# Edits to a helical minibinder against a bacterial STAS/SEC14 domain protein

A single tryptophan lay at one end of the binding site on the target, a bacterial STAS/SEC14 domain-containing protein. The site also spanned an aromatic strand and several glutamates.

Target sequence: MGITYTFEQGFLWYRMSGHQNVEETRAGFEAAFQDPAFRPGLPVLIDARDTPGRRSASDLASLAAFFGAHRHVLGRRFALLISEKNPSPGKYSRVLVPQSDRYKVRFFVFYEPEAAIEWLTSPEATD

Starting 67-residue binder: PKVKADDPFEEVLRWFRAQFEHYVRQFRFFIKEPPKSKRGGEAMVKNLDKQMRHLFEDFIEELKEDQ

Predicted structure:
């Protein structure tokens, strides 16, 4: 019961609590894709503030690849929201953000939920 | 001064600059699309402050590991 998701304000709010392995995380997203409220192209808020923050670099890379493979189903903006109390929180940016160029998506790590929401709900196509 | 040899400090510095550029991209976006409210703007500044602090902390930890 550590994964719930809602479709608020024009983005997928994917909430995690406790520990999930990579397969559990993928399965949660696959369930969200089947939800009647899901629409292709939604930006994603991955809310991991209530997780222990002990994912390996390998796990983070695997999840980035999963999101890259689904960039045509999901939108191209992925906000990862974590707690500053996580061990080595800067590691998440170090591992995830460079994957953005590889998969032609935008990954950013946030610590303030309002900032993540502002980013996800802003227009993409402006000069 | 420019460094051309394999320098562990230069490798970590290059890594730091690359990470910083990703955050600059986010910041440039917000300059073009300012938050709709004062509270939203304050949250963006607070978040940027936290992002920079943790980027710098990670950079320092990487320097220590390169000894």
């Amino acid at each position: 019961m550590g994964i719930t998701y809602t479709f608020e304000q024009g983005f997928l709010w994917y909430r995690m609590s406790g520990h999930q392995n990579v397969e559990e995380t993928r399965a949660g997203f696959e369930a969200a894709f089947q939800d009647p409220a899901f629409r292709p192209g939604l930006p994603v808020l991955i809310d991991a503030r209530d997780t222990p923050g002990r994912r390996s670099a390998s796990d983070l890379a695997s999840l980035a690849a999963f999101f890259g493979a689904h960039r045509h189903v999901l939108g191209r903006r992925f906000a990862l929201l974590i707690s500053e109390k996580n061990p080595s929180p800067g590691k998440y940016s170090r591992v995830l953000v460079p994957q953005s160029d590889r998969y032609k998506v935008r990954f950013f790590v946030f610590y303030e939920p309002e900032a993540a929401i502002e980013w996800l709900t802003s227009p993409e196509a402006t000069d | 001064p420019k460094v051309k040899a394999d320098d562990p400090f230069e490798e970590v510095l290059r890594w730091f600059r690359a990470q910083f550029e990703h955050y600059v991209r986010q910041f440039r976006f917000f300059i073009k699309e300012p938050p709709k409210s004062k509270r939203g703007g304050e949250a963006m500044v607070k978040n940027l402050d936290k992002q920079m602090r943790h980027l710098f902390e990670d950079f320092i930890e990487e320097l220590k590991e390169d000894q």

All structures and binding outcomes were computed, and none was measured. Below, residues numbered up to 67 belong to the binder, and higher numbers to the target. Initially, binder helix 1 ran from target R94 past F108 and F110 to the tryptophan, W119, while helix 2 faced E84, Y111 and E112. Each variant was built on the running best, at first the starting design, and compared with it.

## 1. K32Y and G40E

With K32Y and G40E, the modelled interface deteriorated sharply, and the binder could not be placed reliably. K32 had lacked a stable contact, while G40 in helix 2 had grazed target E118. A glutamate there may have brought crowding and charge repulsion.

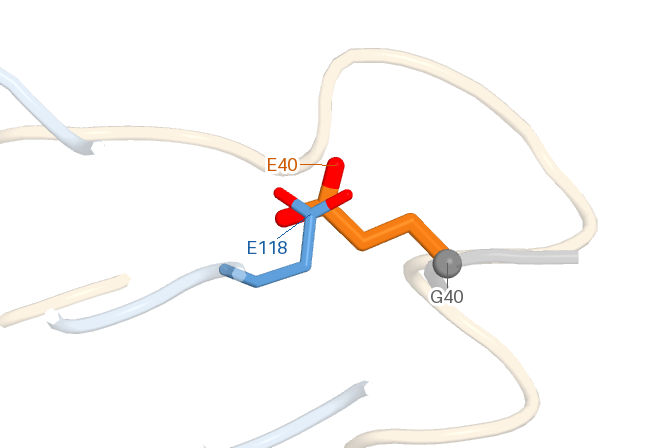
G40E near target E118, with the variant laid onto the earlier pose (old side chain gray, new orange, target blue). Here and below, any dashes link polar atoms that lie close in one sampled model; the text counts only contacts that most of the models share.

## 2. P34G and K50R

The P34G/K50R variant was predicted to bind more weakly. In helix 2, arginine retained the salt bridges to target E84 and E112, but the binder shifted, gaining contacts with R106 and losing those from W15 to R94 and Y23 to S93. Replacing the loop proline with flexible glycine may have contributed.

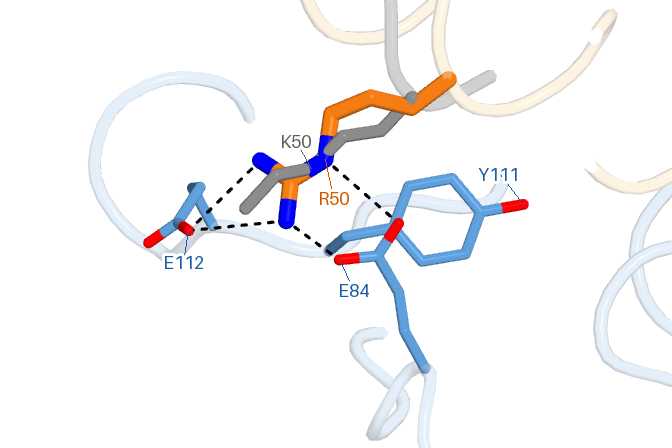
K50R with target E84, Y111 and E112.

## 3. Q26L and E62Q

Q26L and E62Q improved the modelled interface greatly. In helix 1, leucine kept the glutamine's contacts with target F108 and F110 and added W119, plausibly suiting these rings better than a polar amide. Q62 still lay against R94, without the salt bridge, and Y23 gained a hydrogen bond to the V109 backbone. Neither edit was tested alone, and both were carried forward.

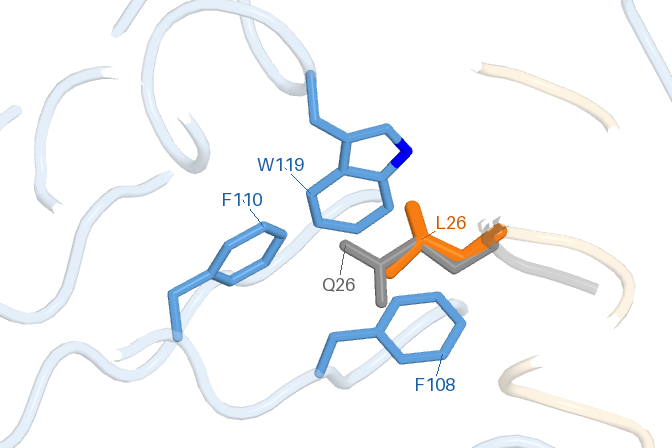
Q26L with target F108, F110 and W119.

## 4. A43S and N47S

The modelled interaction got much weaker with A43S and N47S, both in helix 2. Position 43 remained marginal, but S47 lost the asparagine's hydrogen bonds to the backbone of target Y111 and E112, and its contact with A115. Serine was probably too short to reach.

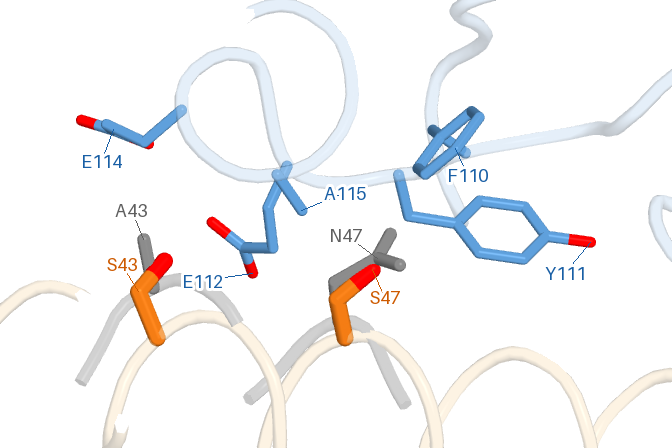
N47S and A43S with target F110, Y111, E112, E114 and A115.

## 5. Y23E and P35Y

Y23E with P35Y weakened predicted binding. In helix 1, Y23 had rested against target S93, V97 and F108 and hydrogen-bonded to S93 and the V109 backbone. Glutamate only brushed S93 and V97, apparently a poor replacement for the ring. Loop position 35 stayed at the fringe, near E118.

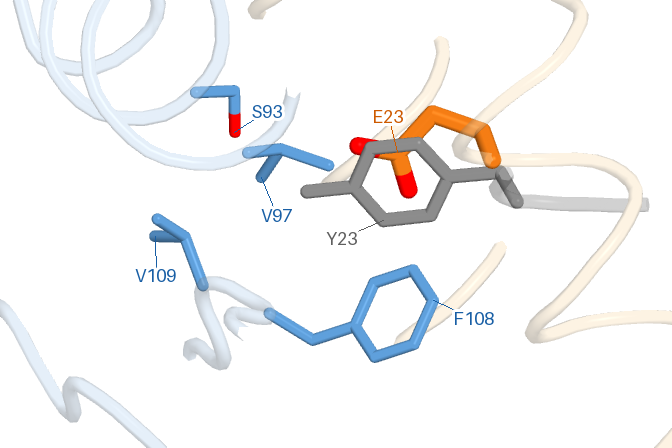
Y23E with target S93, V97, F108 and V109.

## 6. F30Y and A43V

The modelled interface deteriorated with F30Y and A43V. Valine made fuller contact with target E114 and A115, but Y30 in helix 1 only skimmed W119, where phenylalanine had packed. The added hydroxyl may have been hard to accommodate.

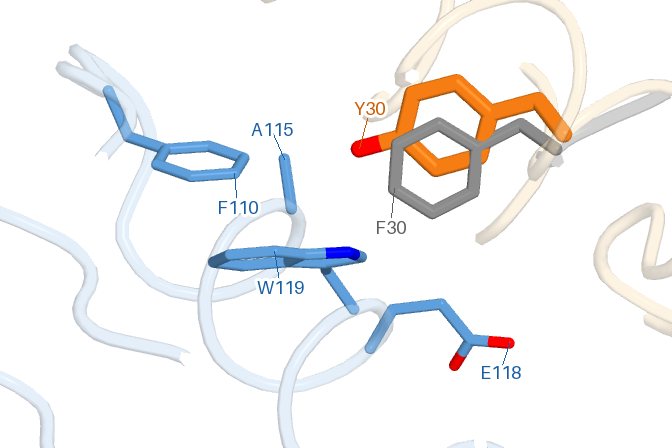
F30Y with target F110, A115, E118 and W119.

## 7. L26F and E61G

After L26F and E61G, predicted binding was weaker. Phenylalanine met the same three target rings as leucine, but Y23 lost its bond to V109, perhaps displaced by the added bulk. G61 gave up a faint contact with S88 and may also have destabilized helix 2.

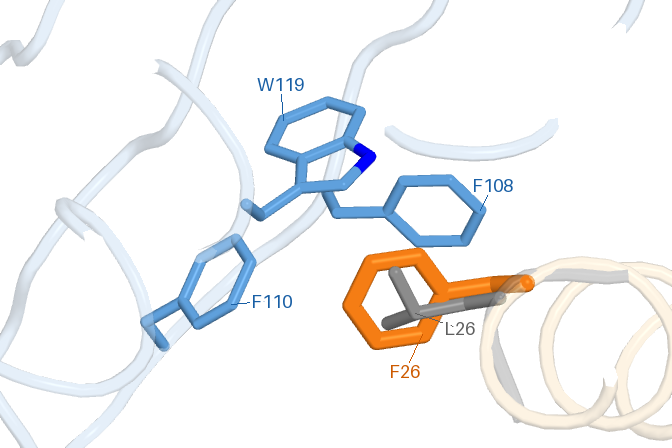
L26F with target F108, F110 and W119.

## 8. Y23N and H54F

Y23N and H54F made the modelled interaction weaker. Asparagine held none of the tyrosine's contacts. In helix 2, F54 still lay against target E84, P89 and Y111, but could not form the histidine's hydrogen bond to E84. Either loss could have mattered.

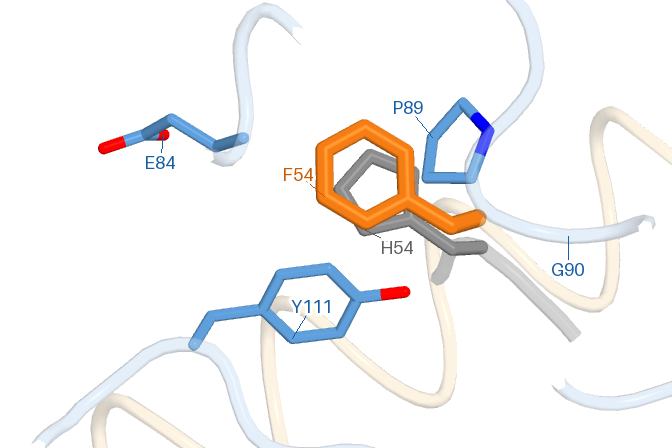
H54F with target E84, P89, G90 and Y111.

## 9. Q51R and E61Q

Q51R and E61Q caused a large deterioration of the modelled interface, leaving no dependable pose. Q51 in helix 2 had hydrogen-bonded to the target V109 backbone beside Y111, whereas E61 was peripheral. The longer, charged arginine probably did not fit against the strand.

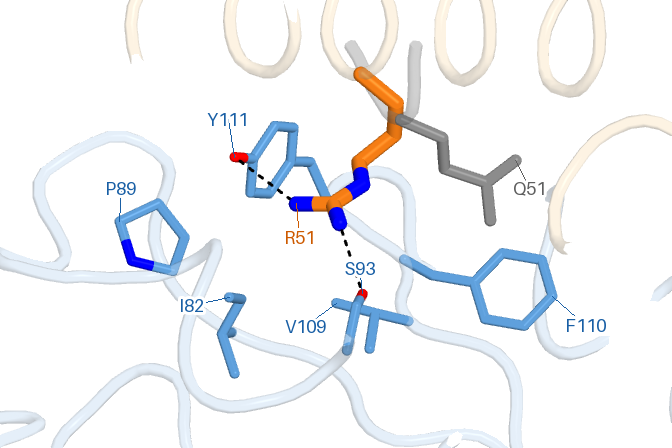
Q51R with target I82, P89, S93, V109, F110 and Y111.

## 10. R39H and Q51F

The variant carrying R39H and Q51F was predicted to bind more weakly. H39, in helix 2, touched target E114 without the arginine's salt bridge. F51 contacted P89 and Y111 but could not hydrogen-bond to V109, and Y23 lost its bond to S93. Nonpolar contact apparently did not compensate.

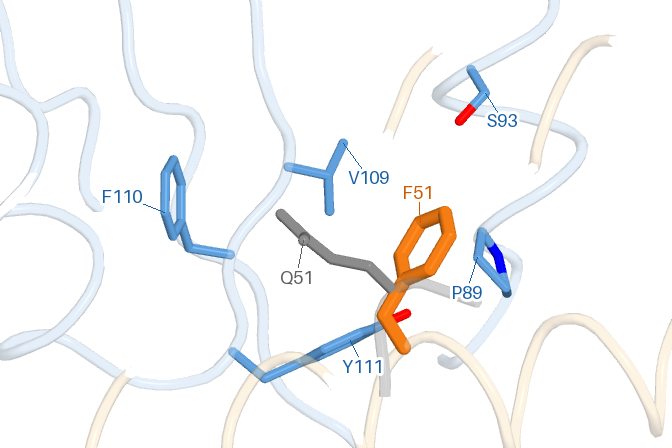
Q51F with target P89, S93, V109, F110 and Y111.

## 11. A43W and Q62E

With A43W and Q62E, the modelled interaction got far weaker and the binder's position became uncertain. E62 had been tolerated in the starting design, so the likelier cause was tryptophan crowding target E114 and A115, which alanine had only grazed.

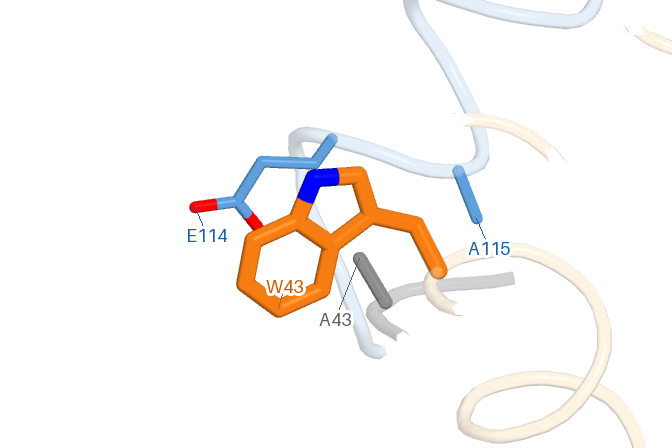
A43W with target E114 and A115.

## 12. K50Y and H54L

K50Y and H54L weakened predicted binding greatly. Tyrosine lay against target E84 and Y111 without the lysine's salt bridges, and leucine kept P89 and Y111 but lost E84. Y23 also lost its packing against V97 and F108. Removing both polar partners of E84 may have unsettled the fit.

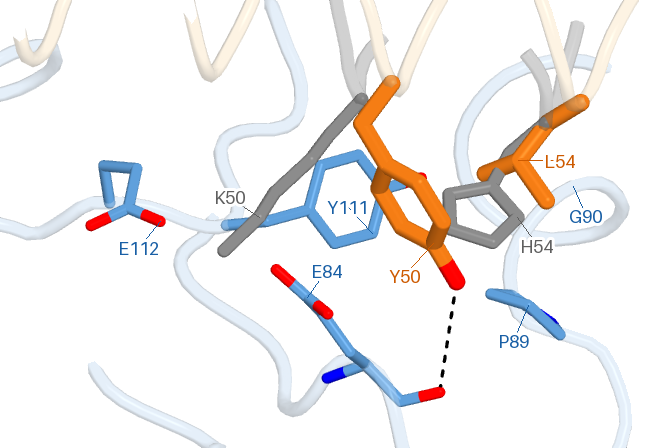
K50Y and H54L with target E84, P89, G90, Y111 and E112.

## 13. Y23F and L26I

Y23F and L26I led to a poorer modelled interface. F23 made no lasting contact, suggesting that the tyrosine hydroxyl had helped seat the ring. I26 reached only target F108, losing F110 and W119, perhaps because isoleucine branches closer to the backbone.

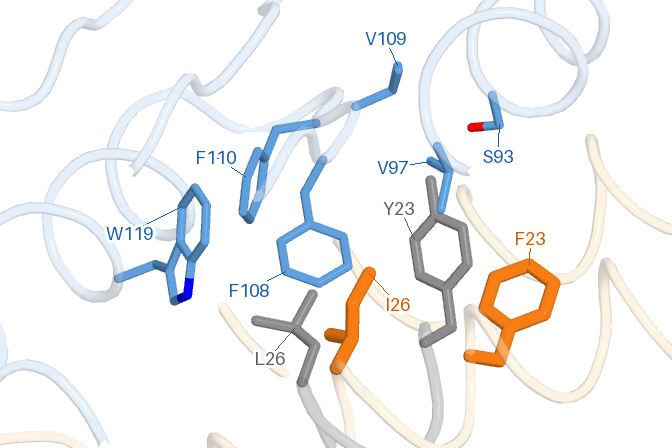
Y23F and L26I with target S93, V97, F108, V109, F110 and W119.

## 14. F30E and K36S

Predicted binding weakened with F30E and K36S. E30 gained a salt bridge to target R106 and a hydrogen bond to W119, and S36 in the loop hydrogen-bonded to E118. However, H22 lost V97 and F108, and Q19 its bond to R94. The new polar contacts may have come at the expense of fit further along helix 1.

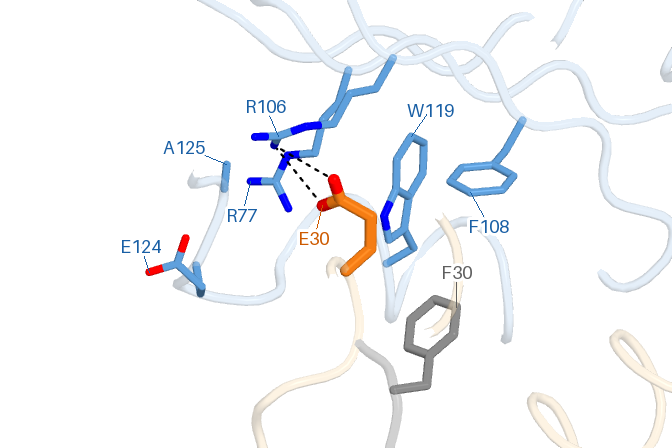
F30E with target R77, R106, F108, W119, E124 and A125, the old binder laid onto the new pose.

## 15. K50E and E61Q

K50E and E61Q left the modelled interface essentially unchanged, and neither was kept. E50 replaced salt bridges to target E84 and E112 with like charges close together, though it still packed against them and Y111. Q61 had no stable contact. The contacts did not explain this tolerance, but the salt bridges appeared dispensable.

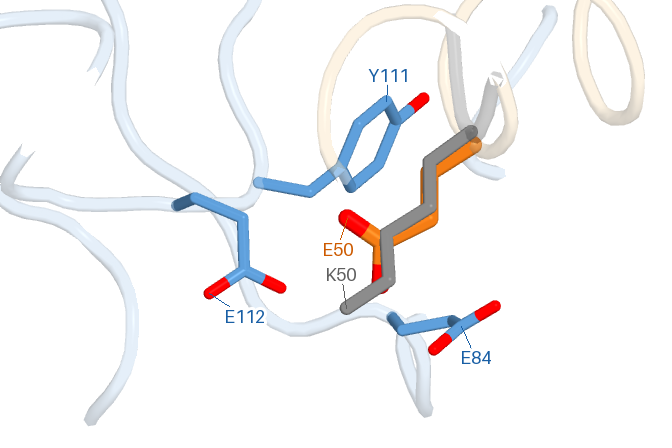
K50E with target E84, Y111 and E112.

## 16. Q19S and M44I

The Q19S/M44I variant was predicted to bind more tightly. In helix 1, serine hydrogen-bonded to the backbone of target S93 instead of R94, and A18 gained contact with P98, possibly through a closer approach. In helix 2, isoleucine kept the methionine's contacts with A115 and E118. Both edits joined the running best, with their separate contributions unresolved.

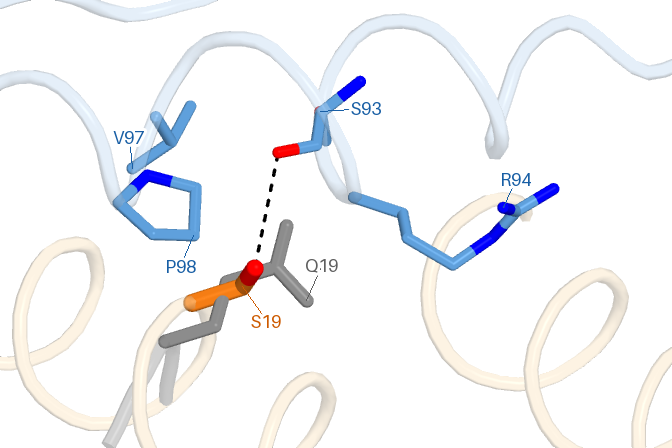
Q19S with target S93, R94, V97 and P98.

## 17. H22Y and Q51H

The modelled interface deteriorated markedly with H22Y and Q51H. In helix 1, Y22 kept target V97 and a hydrogen bond to D101, but exchanged F108 for P98. H51 retained Y111 and lost the V109 backbone bond, again suggesting that glutamine's reach and geometry suited the strand.

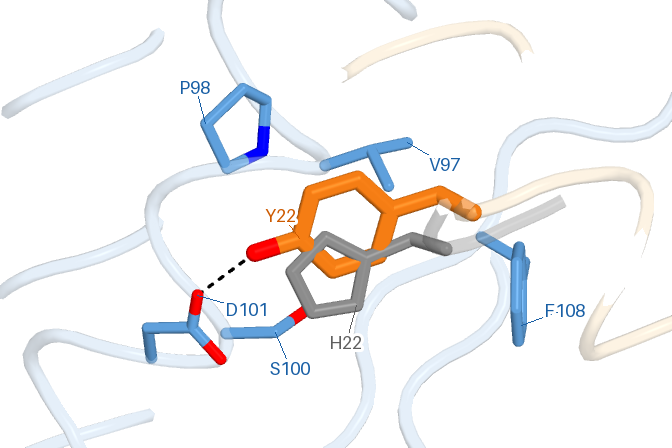
H22Y with target V97, P98, S100, D101 and F108.

## 18. S19Q and R25Q

S19Q and R25Q barely altered predicted binding and were not retained. Q19 regained its bond to the target R94 backbone, while Q25 in helix 1 lost only faint contacts with D101 and D127. Position 19 seemed to accept either residue, hinting that M44I had contributed to the earlier gain.

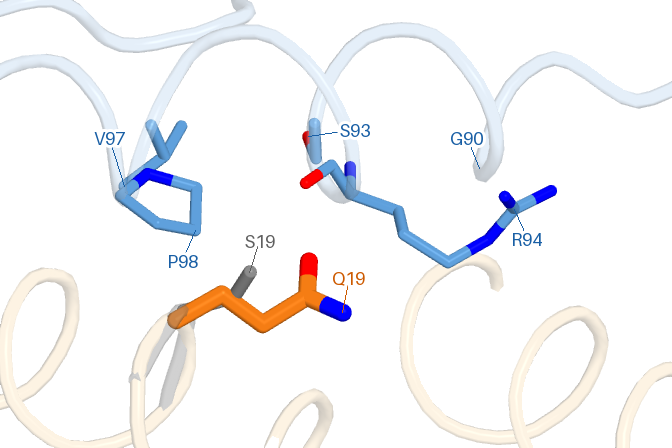
S19Q with target G90, S93, R94, V97 and P98.

## 19. S19Q and Y23N

Combining S19Q with Y23N made the modelled interaction much weaker. N23 only brushed target F108, Q19 touched R94 without a hydrogen bond, and H22 lost F108 and D101. Because S19Q had been tolerated in the preceding variant, losing the tyrosine was the likelier cause.

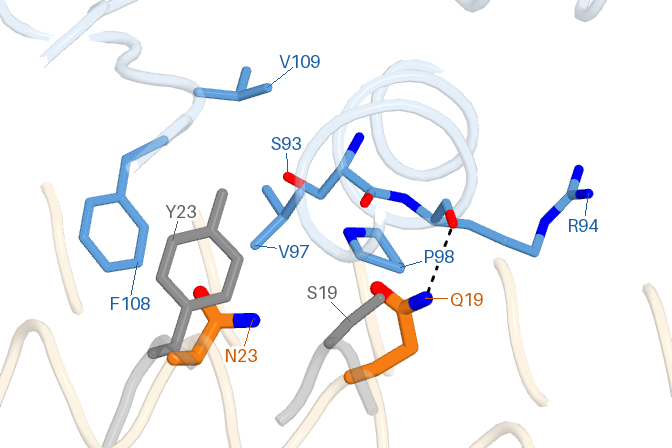
Y23N and S19Q with target S93, R94, V97, P98, F108 and V109.

## The final design and what the predictions favored

The overall best was variant 16, carrying Q19S, Q26L, M44I and E62Q. Its interface was modelled with confidence, and it was predicted to bind far more tightly than the starting design.

Final sequence: PKVKADDPFEEVLRWFRASFEHYVRLFRFFIKEPPKSKRGGEAIVKNLDKQMRHLFEDFIEQLKEDQ

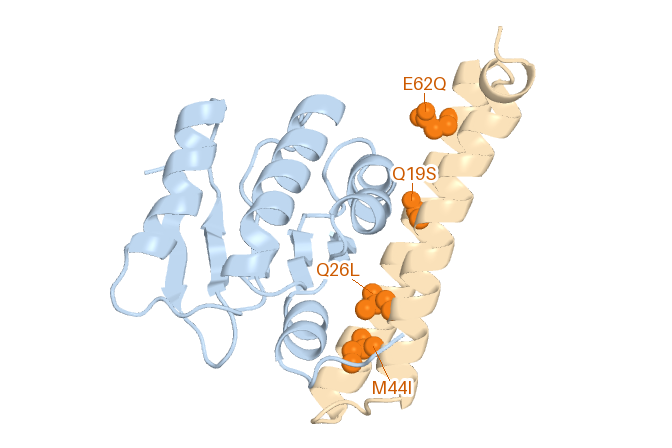
The final complex, with the target pale blue, the binder pale orange and side chains differing from the start as orange spheres.

Because edits came in pairs, preferences at single positions remained inferences. On helix 1, the predictions favored leucine at 26 and phenylalanine at 30 against target F108, F110 and W119. Tyrosine at 23 supplied both a ring for V97 and F108 and hydrogen bonds to S93 and V109, and every variant replacing it fared worse. Histidine suited position 22, and serine or glutamine position 19.

On helix 2, they favored polar side chains able to reach specific partners: N47 for the target Y111 and E112 backbone, Q51 for the V109 backbone, and H54 for E84. A nonpolar residue suited position 44, beside A115, while charge at 50 and the salt bridge from 62 appeared less important. The predictions argued against enlarging G40 or A43, shortening N47, altering the shape of L26, and replacing the hydrogen-bonding groups at 23, 51 or 54 with purely nonpolar ones.